# Side-chain swaps in a nanobody against a cyanobacterial resolvase

The binder, a nanobody, covers a surface made mostly of loops on a resolvase from Cyanophyceae, where acidic and basic side chains lie among leucines.

Target sequence: MLLSVEAVQKYLNRSRASVYRYANTDPDLLTPPYNQTKLNPELRRDKDDALEFRPQEVRRFAEEVLGLHPTIQVQPPEETLTHDLMRQMLQELRAIRQLLEGRE

Starting binder: EVQLQASGGGLVQAGGSLRLSCAASGSVFEIYNDAWYRQSPGKERELVAKSKDGKSSYADSVKGRFTISNDAAKNTVDLQMNSLKPEDTAVYYCNARVFYYSGGSYEARFVWGQGTQVTVSS

Here is the predicted structure of the unmutated complex.
């Protein structure tokens, strides 16, 4: 489930203006390259689509950029490898593919 | 190169039904934010249906007749088309956000399917 700007405000306890400032957006690019110092939104089909965020990315930004560590990270019961790759994809999509091939 | 392959088109009489399917080729991990578009000769491509997070929306001209769905296990996006009319005649294209592995890298982008012709005769 994607998080709206409003939901991110609530999760981060930050103003709407702050969330827009964090967001990795660009006036000239619909999808700017991943930026680990920013809050990277989900890919949009059109510039008129609302900004939305994956919960994992909001968590990453909170922990790695804002320094918020309110909870111990709990691994999903399904798989640890997929979780690690999602995290790496949000930071550097290129690297995640190399890690998965041949490494289960 | 990931590709989306649309199939299920053909010739059908008015009032009939068709089910279109769009399947991803390659090492695909996720299909998300799926949509179907159509294009008749001399017209612009128009959105027919889209789906995201369990919510679907439809063009007014197809509401109640068409149903978009997906199958995560098969990595397919489907369009069930009922009560077809001659004005539904068009090439149908799928479009979705695809997370995939290609050329040693993981990528996510919107990918267009190759079209499938639907022809509805009177």
């Amino acid at each position: 489930m994607l998080l709206s700007v409003e939901a991110v405000q609530k999760y981060l306890n930050r103003s709407r203006a702050s969330v827009y400032r964090y967001a990795n957006t660009d006036p000239d690019l619909l999808t700017p390259p991943y930026n680990q110092t920013k809050l990277n939104p989900e890919l949009r089909r059109d510039k008129d689509d609302a900004l939305e965020f994956r919960p994992q990315e909001v968590r990453r930004f909170a922990e790695e950029v804002l320094g918020l560590h309110p909870t111990i990270q709990v691994q999903p019961p399904e798989e640890t490898l997929t979780h690690d790759l999602m995290r790496q994809m949000l930071q550097e999509l290129r690297a995640i593919r190399q890690l998965l091939e041949g490494r289960e | 190169e990931v590709q989306l392959q649309a199939s299920g088109g053909g010739l059908v009489q008015a009032g009939g039904s068709l089910r279109l399917s769009c399947a991803a080729s390659g090492s695909v991990f996720e299909i998300y934010n799926d949509a179907w578009y159509r294009q008749s000769p001399g017209k612009e491509r128009e959105l027919v249906a889209k789906s995201k997070d369990g919510k679907s929306s439809y063009a007014d001209s197809v509401k109640g007749r068409f149903t978009i769905s997906n199958d995560a296990a098969k990595n397919t996006v489907d369009l069930q088309m009922n009560s077809l009319k001659p004005e539904d005649t068009a090439v149908y294209y799928c479009n979705a956000r695809v997370f995939y592995y290609s050329g040693g890298s993981y990528e996510a982008r919107f990918v267009w399917g190759q079209g499938t012709q639907v022809t509805v005769s009177s």

All structures and binding outcomes here are computed predictions, not laboratory measurements. Numbering runs sequentially along each chain rather than by an antibody scheme, and CDR1, CDR2 and CDR3 are the binder's recognition loops.

## Lys52 to Arg, Asp53 to Ser, Ser105 to Thr

Do these swaps loosen the starting binder's hold?

Result: No, the predicted hold becomes firmer, and all three carry forward. In a new pose, CDR2's Arg52 keeps lysine's salt bridge to target Glu52, adds one to Asp49 and hydrogen-bonds to the Ala50 backbone. Binder position 53 trades contact with target Met1 for a hydrogen bond to Glu52, while CDR3's position 105 still lacks a steady partner. Arginine's broad charged group and the loss of an acid plausibly suit this acidic patch.

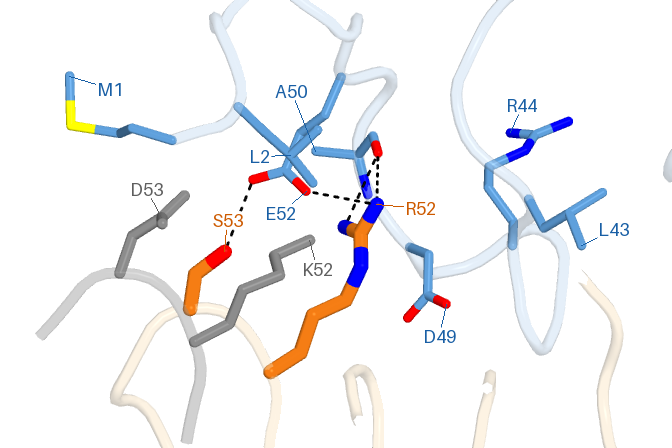
Binder Lys52 to Arg and Asp53 to Ser near target Met1, Asp49, Ala50 and Glu52, with old side chains gray, new ones orange and target residues blue. Only one of the repeated predictions is pictured each time, with dashes for its possible hydrogen bonds; a bond that most other predictions lack is treated as absent in the text.

## Phe29 to Leu, Asn33 to Thr

How does this CDR1 pair change affinity?

Result: It lowers predicted affinity, and no reliable pose emerges. Binder Phe29 has no steady contact, whereas Asn33 hydrogen-bonds to target Arg45 and Asp49, making its loss the likelier cause.

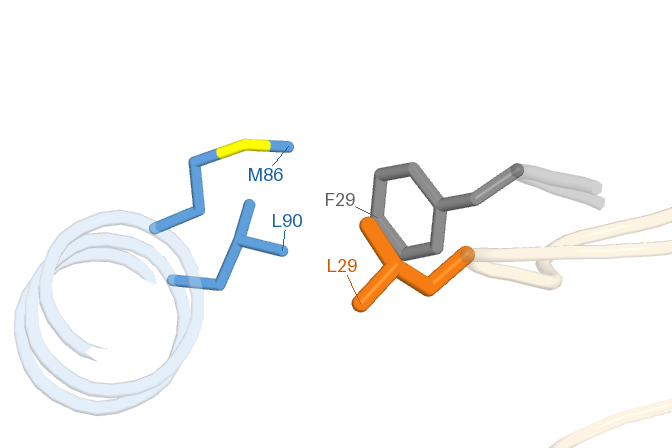
Binder Phe29 to Leu, overlaid on the earlier pose near target Met86 and Leu90.

## Tyr106 to Glu

Is Tyr106 to Glu worth keeping?

Result: No, predicted binding declines sharply. The candidate cannot be placed with confidence, yet CDR3's Tyr106 has no steady target contact to lose, so the contacts do not explain this.

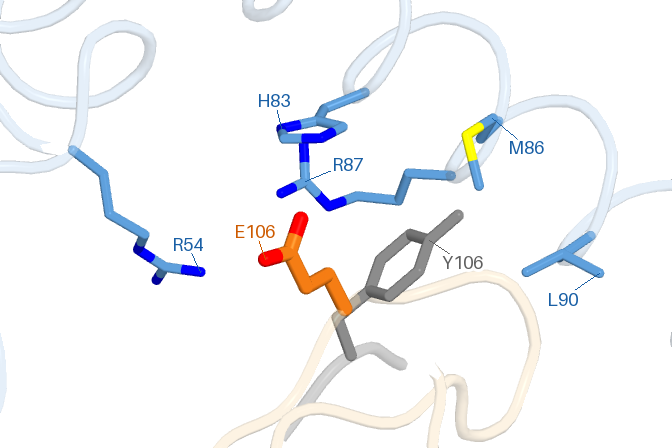
Binder Tyr106 to Glu, overlaid on the earlier pose near target Arg54, His83 and Arg87.

## Tyr101 to Ile, Phe110 to Arg

Do these CDR3 swaps compromise recognition?

Result: Yes, modelled recognition suffers badly, leaving the pose uncertain. Binder Tyr101 has no steady partner, but Phe110 rests against target Leu43, Arg44 and Arg45. Replacing that ring with a positive charge beside two arginines may be the problem.

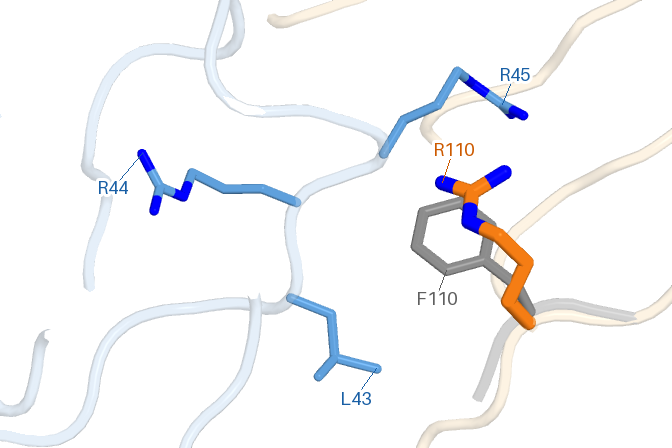
Binder Phe110 to Arg, overlaid on the earlier pose near target Leu43, Arg44 and Arg45.

## Arg52 to Lys, Gly104 to Asn

Does this candidate bind more tightly than the best design so far?

Result: No, it is predicted to bind far less tightly, with no dependable pose. Lysine may not reproduce arginine's links to target Asp49, Ala50 and Glu52. CDR3's Gly104 has no steady contact but could matter for loop shape.

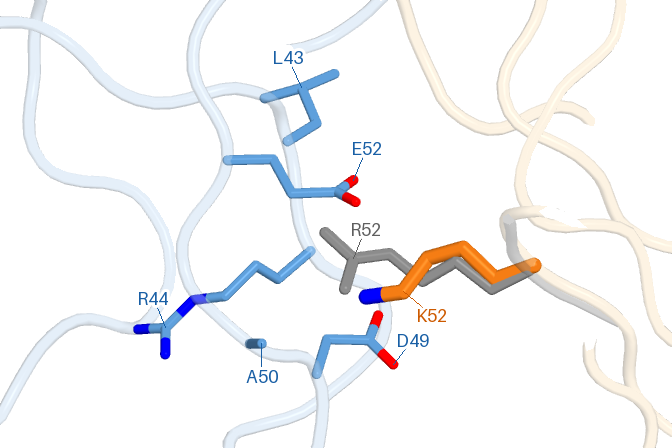
Binder Arg52 to Lys, overlaid on the earlier pose near target Asp49, Ala50 and Glu52.

## Tyr32 to Asn, Ser53 to Asp, Phe99 to Tyr

Do these swaps weaken the binder's hold?

Result: No, the predicted hold is about the same, and the candidate is set aside. Binder positions 32 (CDR1) and 53 lose their hydrogen bonds to target Glu52 as the pose shifts. In CDR3, where Phe99 only grazes target Arg54, tyrosine lies against it and hydrogen-bonds to Glu42. Gains and losses, here and elsewhere, may cancel.

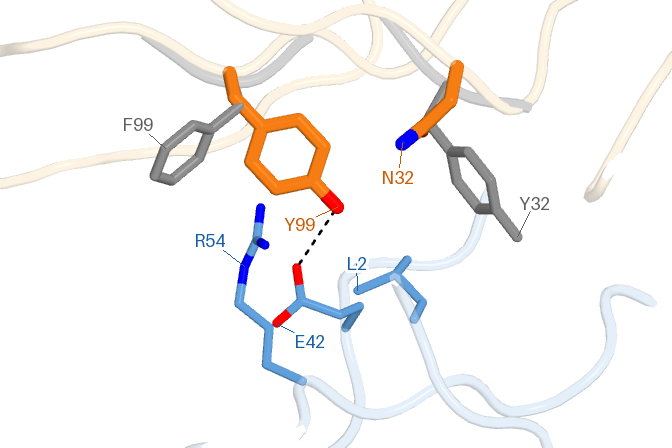
Binder Phe99 to Tyr and Tyr32 to Asn near target Leu2, Glu42 and Arg54, with the old binder overlaid on the new pose.

## Arg97 to Ser, Phe99 to Tyr

How does this CDR3 pair affect affinity?

Result: It raises predicted affinity, and both swaps carry forward. Binder Arg97's salt bridge to target Glu42 and contact with Leu43 give way to serine's hydrogen bonds with Glu42 and Arg54. In this different pose, binder Tyr99 lies along target Arg54, Gln56 and Glu57, hydrogen-bonding to the last. A small, neutral serine may accommodate Arg54 better, though neither swap is tested alone.

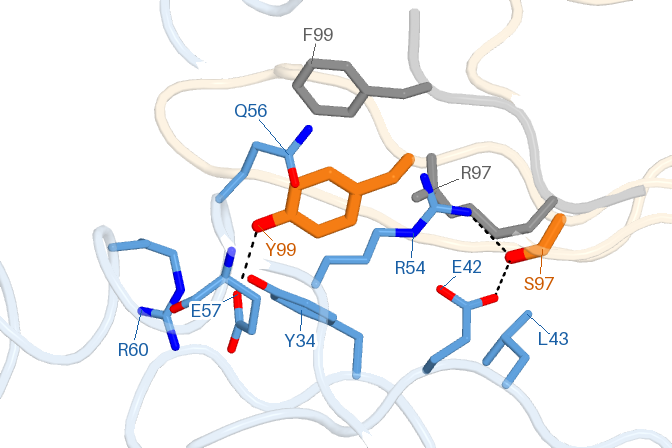
Binder Arg97 to Ser and Phe99 to Tyr near target Glu42, Arg54 and Glu57, with the old binder overlaid on the new pose.

## Tyr32 to Lys

Would Tyr32 to Lys be worth adopting?

Result: No, computed binding falls steeply. Tyrosine sits against target Met1, Leu2 and Arg54, whereas lysine only brushes Met1 and Glu42. The pose shifts, and binder Asn33 loses hydrogen bonds to target Glu42 and Arg45, suggesting that the ring helps seat CDR1 in this design.

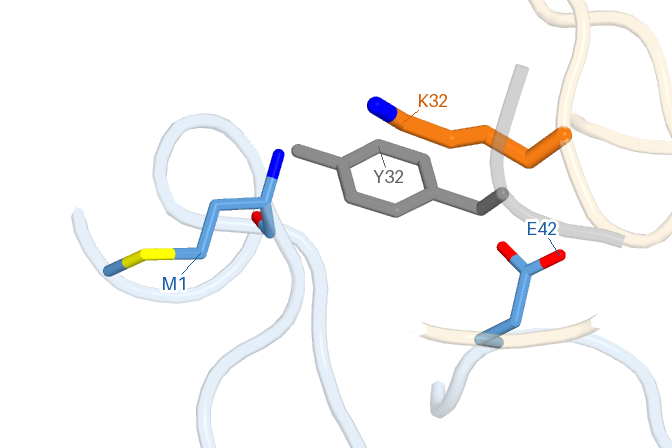
Binder Tyr32 to Lys near target Met1 and Glu42, with the old binder overlaid on the new pose.

## Tyr32 to Ile, Asn33 to Arg, Thr105 to Ser

Do these swaps impair recognition?

Result: Yes, predicted recognition is severely impaired, and the pose is unresolved. The binder gives up Tyr32's ring and Asn33, which hydrogen-bonds to target Glu42, Leu43 and Arg45. Binder Thr105 only skims target Tyr34 and Gln36, so the CDR1 swaps are likelier culprits.

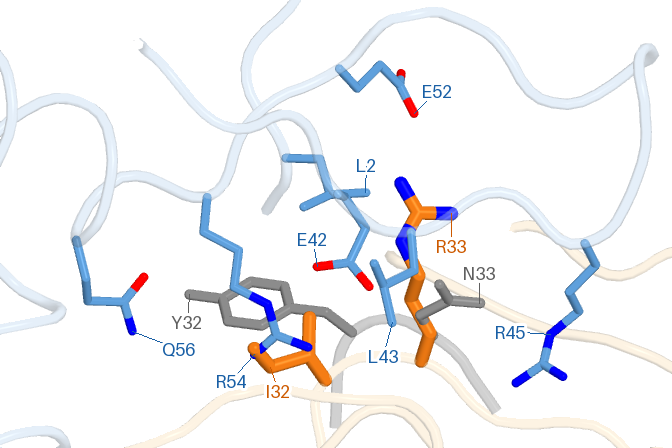
Binder Asn33 to Arg and Tyr32 to Ile, overlaid on the earlier pose near target Leu2, Glu42 and Arg45.

## Arg52 to Gly, Ser53 to Asp, Ser97 to Gly

Does this candidate grip more tightly than the best design so far?

Result: No, its expected grip is far weaker, with no trustworthy pose. The glycines remove binder Arg52's salt bridges and Ser97's hydrogen-bonding hydroxyl, while aspartate puts charge where Ser53 meets target Leu2. Any of these could contribute.

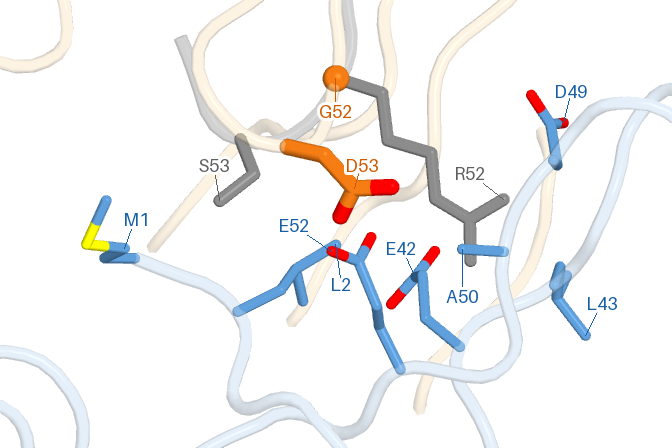
Binder Arg52 to Gly and Ser53 to Asp, overlaid on the earlier pose near target Leu2, Asp49 and Glu52.

## Asn33 to Val

Does Asn33 to Val reduce the binder's hold?

Result: Yes, the predicted hold is greatly reduced. Asparagine's bonds to target Glu42, Leu43 and Arg45 disappear, and valine finds no steady partner in the shifted pose. Binder Tyr32 also leaves target Met1 and Leu2. This site appears to need a compact amide that both donates and accepts hydrogen bonds.

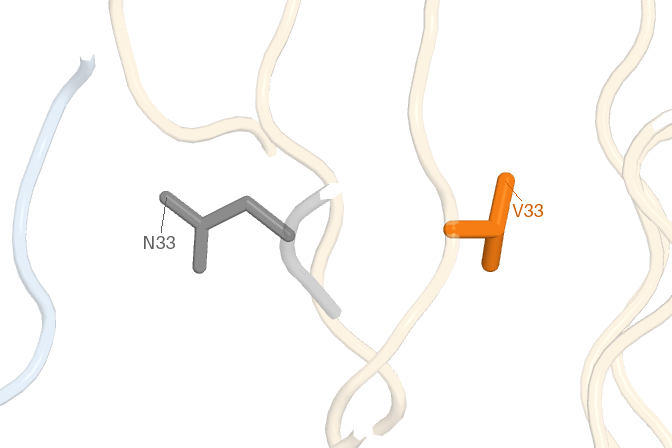
Binder Asn33 to Val, with the old binder overlaid on the new pose.

## Arg52 to Leu, Ser97 to Arg

What does this pair do to affinity?

Result: It lowers modelled affinity greatly. In a different pose, binder Leu52 touches target Asp49, Ala50 and Glu52 but cannot form arginine's salt bridges. Binder Arg97 bonds to target Leu43 and Glu52 instead of Glu42 and Arg54, apparently too little compensation.

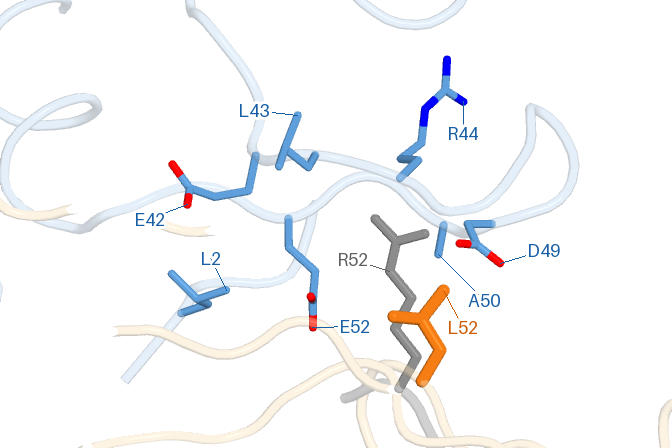
Binder Arg52 to Leu near target Asp49, Ala50 and Glu52.

## Tyr32 to Ser, Tyr99 to Glu

Are these swaps worth keeping?

Result: No, predicted binding declines. The pose shifts, and binder Ser32 scarcely reaches the tyrosine's partners. Binder Glu99 gains a salt bridge to target Arg54 but loses Gln56 and Glu57. That charge pair seemingly cannot replace two broad rings.

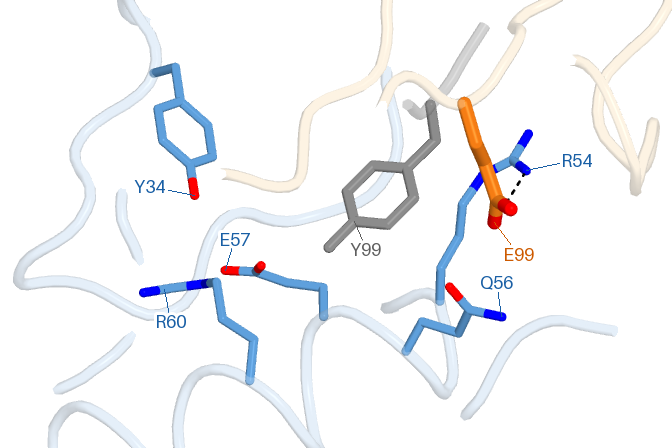
Binder Tyr99 to Glu near target Arg54, Gln56 and Glu57.

## Arg52 to Gln, Ser97 to Ile

Does this pair compromise recognition?

Result: Yes, computed recognition is far poorer, with no convincing pose. Glutamine lacks arginine's charge for target Asp49 and Glu52, and isoleucine lacks serine's hydroxyl for Glu42 and Arg54. Either loss could be responsible.

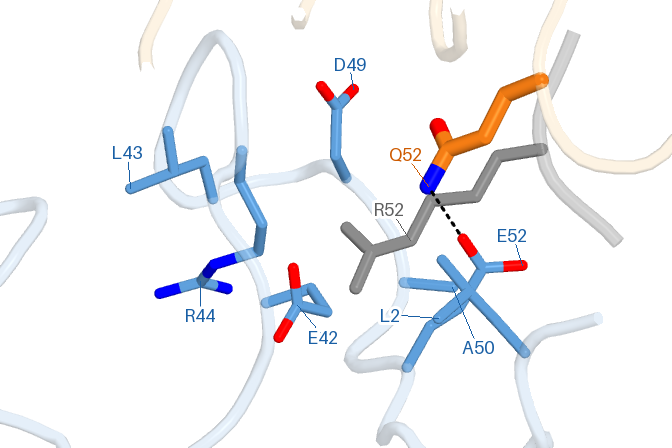
Binder Arg52 to Gln near target Glu42, Asp49 and Glu52.

## Ser53 to Asp, Phe110 to Glu

Does this candidate bind more tightly than the best design so far?

Result: No, predicted binding is much weaker, and its placement is uncertain. Acids replace binder Ser53, beside target Leu2, and binder Phe110, against target Leu43, Arg44 and Arg45. Burying charge beside leucines is probably costly despite the nearby arginines.

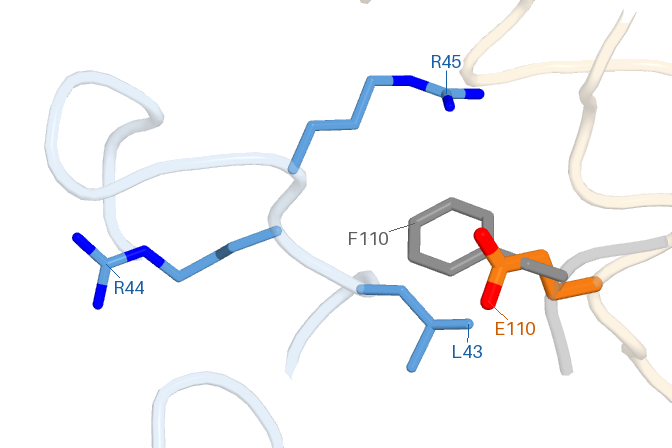
Binder Phe110 to Glu, overlaid on the earlier pose near target Leu43, Arg44 and Arg45.

## Ala108 to Leu

Does Ala108 to Leu loosen the binder's hold?

Result: No, the predicted hold becomes much firmer, and the swap is kept. CDR3's alanine hardly reaches target Tyr34 and Leu43, while leucine nestles against both and Arg54 in a shifted pose. The larger nonpolar side chain probably fills space that alanine leaves empty.

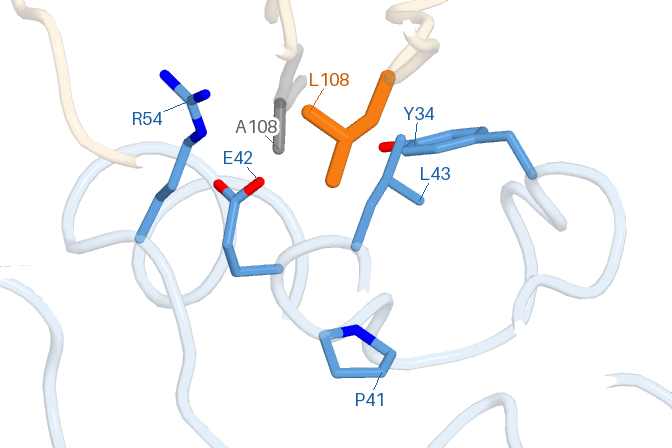
Binder Ala108 to Leu near target Tyr34, Leu43 and Arg54.

## What this target wants from a binder

The best design overall, predicted to bind far better than the start, carries Lys52 to Arg, Asp53 to Ser, Arg97 to Ser, Phe99 to Tyr, Ser105 to Thr and Ala108 to Leu.

Final binder: EVQLQASGGGLVQAGGSLRLSCAASGSVFEIYNDAWYRQSPGKERELVAKSRSGKSSYADSVKGRFTISNDAAKNTVDLQMNSLKPEDTAVYYCNASVYYYSGGTYELRFVWGQGTQVTVSS

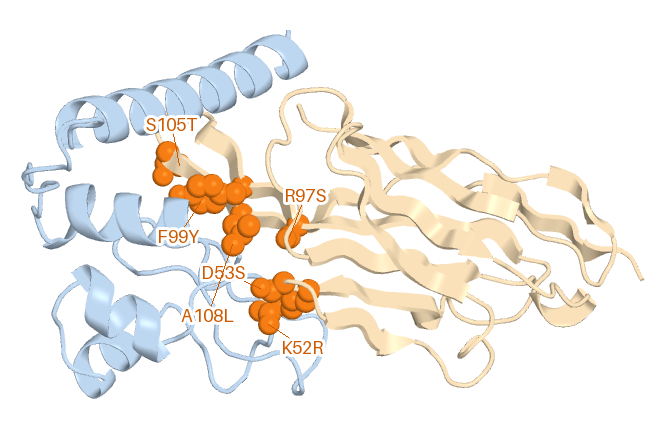
The final complex, with the target pale blue, the binder pale orange and side chains that differ from the start as orange spheres.

The predictions favor well-fitted polar groups against the target's charged loops: binder Asn33 for target Glu42 and Arg45, binder Arg52 for target Asp49 and Glu52, and a small Ser97 for target Glu42 and Arg54.

Around these, they favor aromatic or nonpolar bulk: binder Tyr32 over target Met1 and Leu2, binder Tyr99 along target Arg54 and Glu57, and binder Leu108 and Phe110 against target Leu43. Single swaps support Tyr32, Asn33 and Leu108, while the others rest on combined changes.

The predictions argue against replacing binder Asn33 or Arg52, and against lysine at 32, glutamate at 106 or either charge at 110.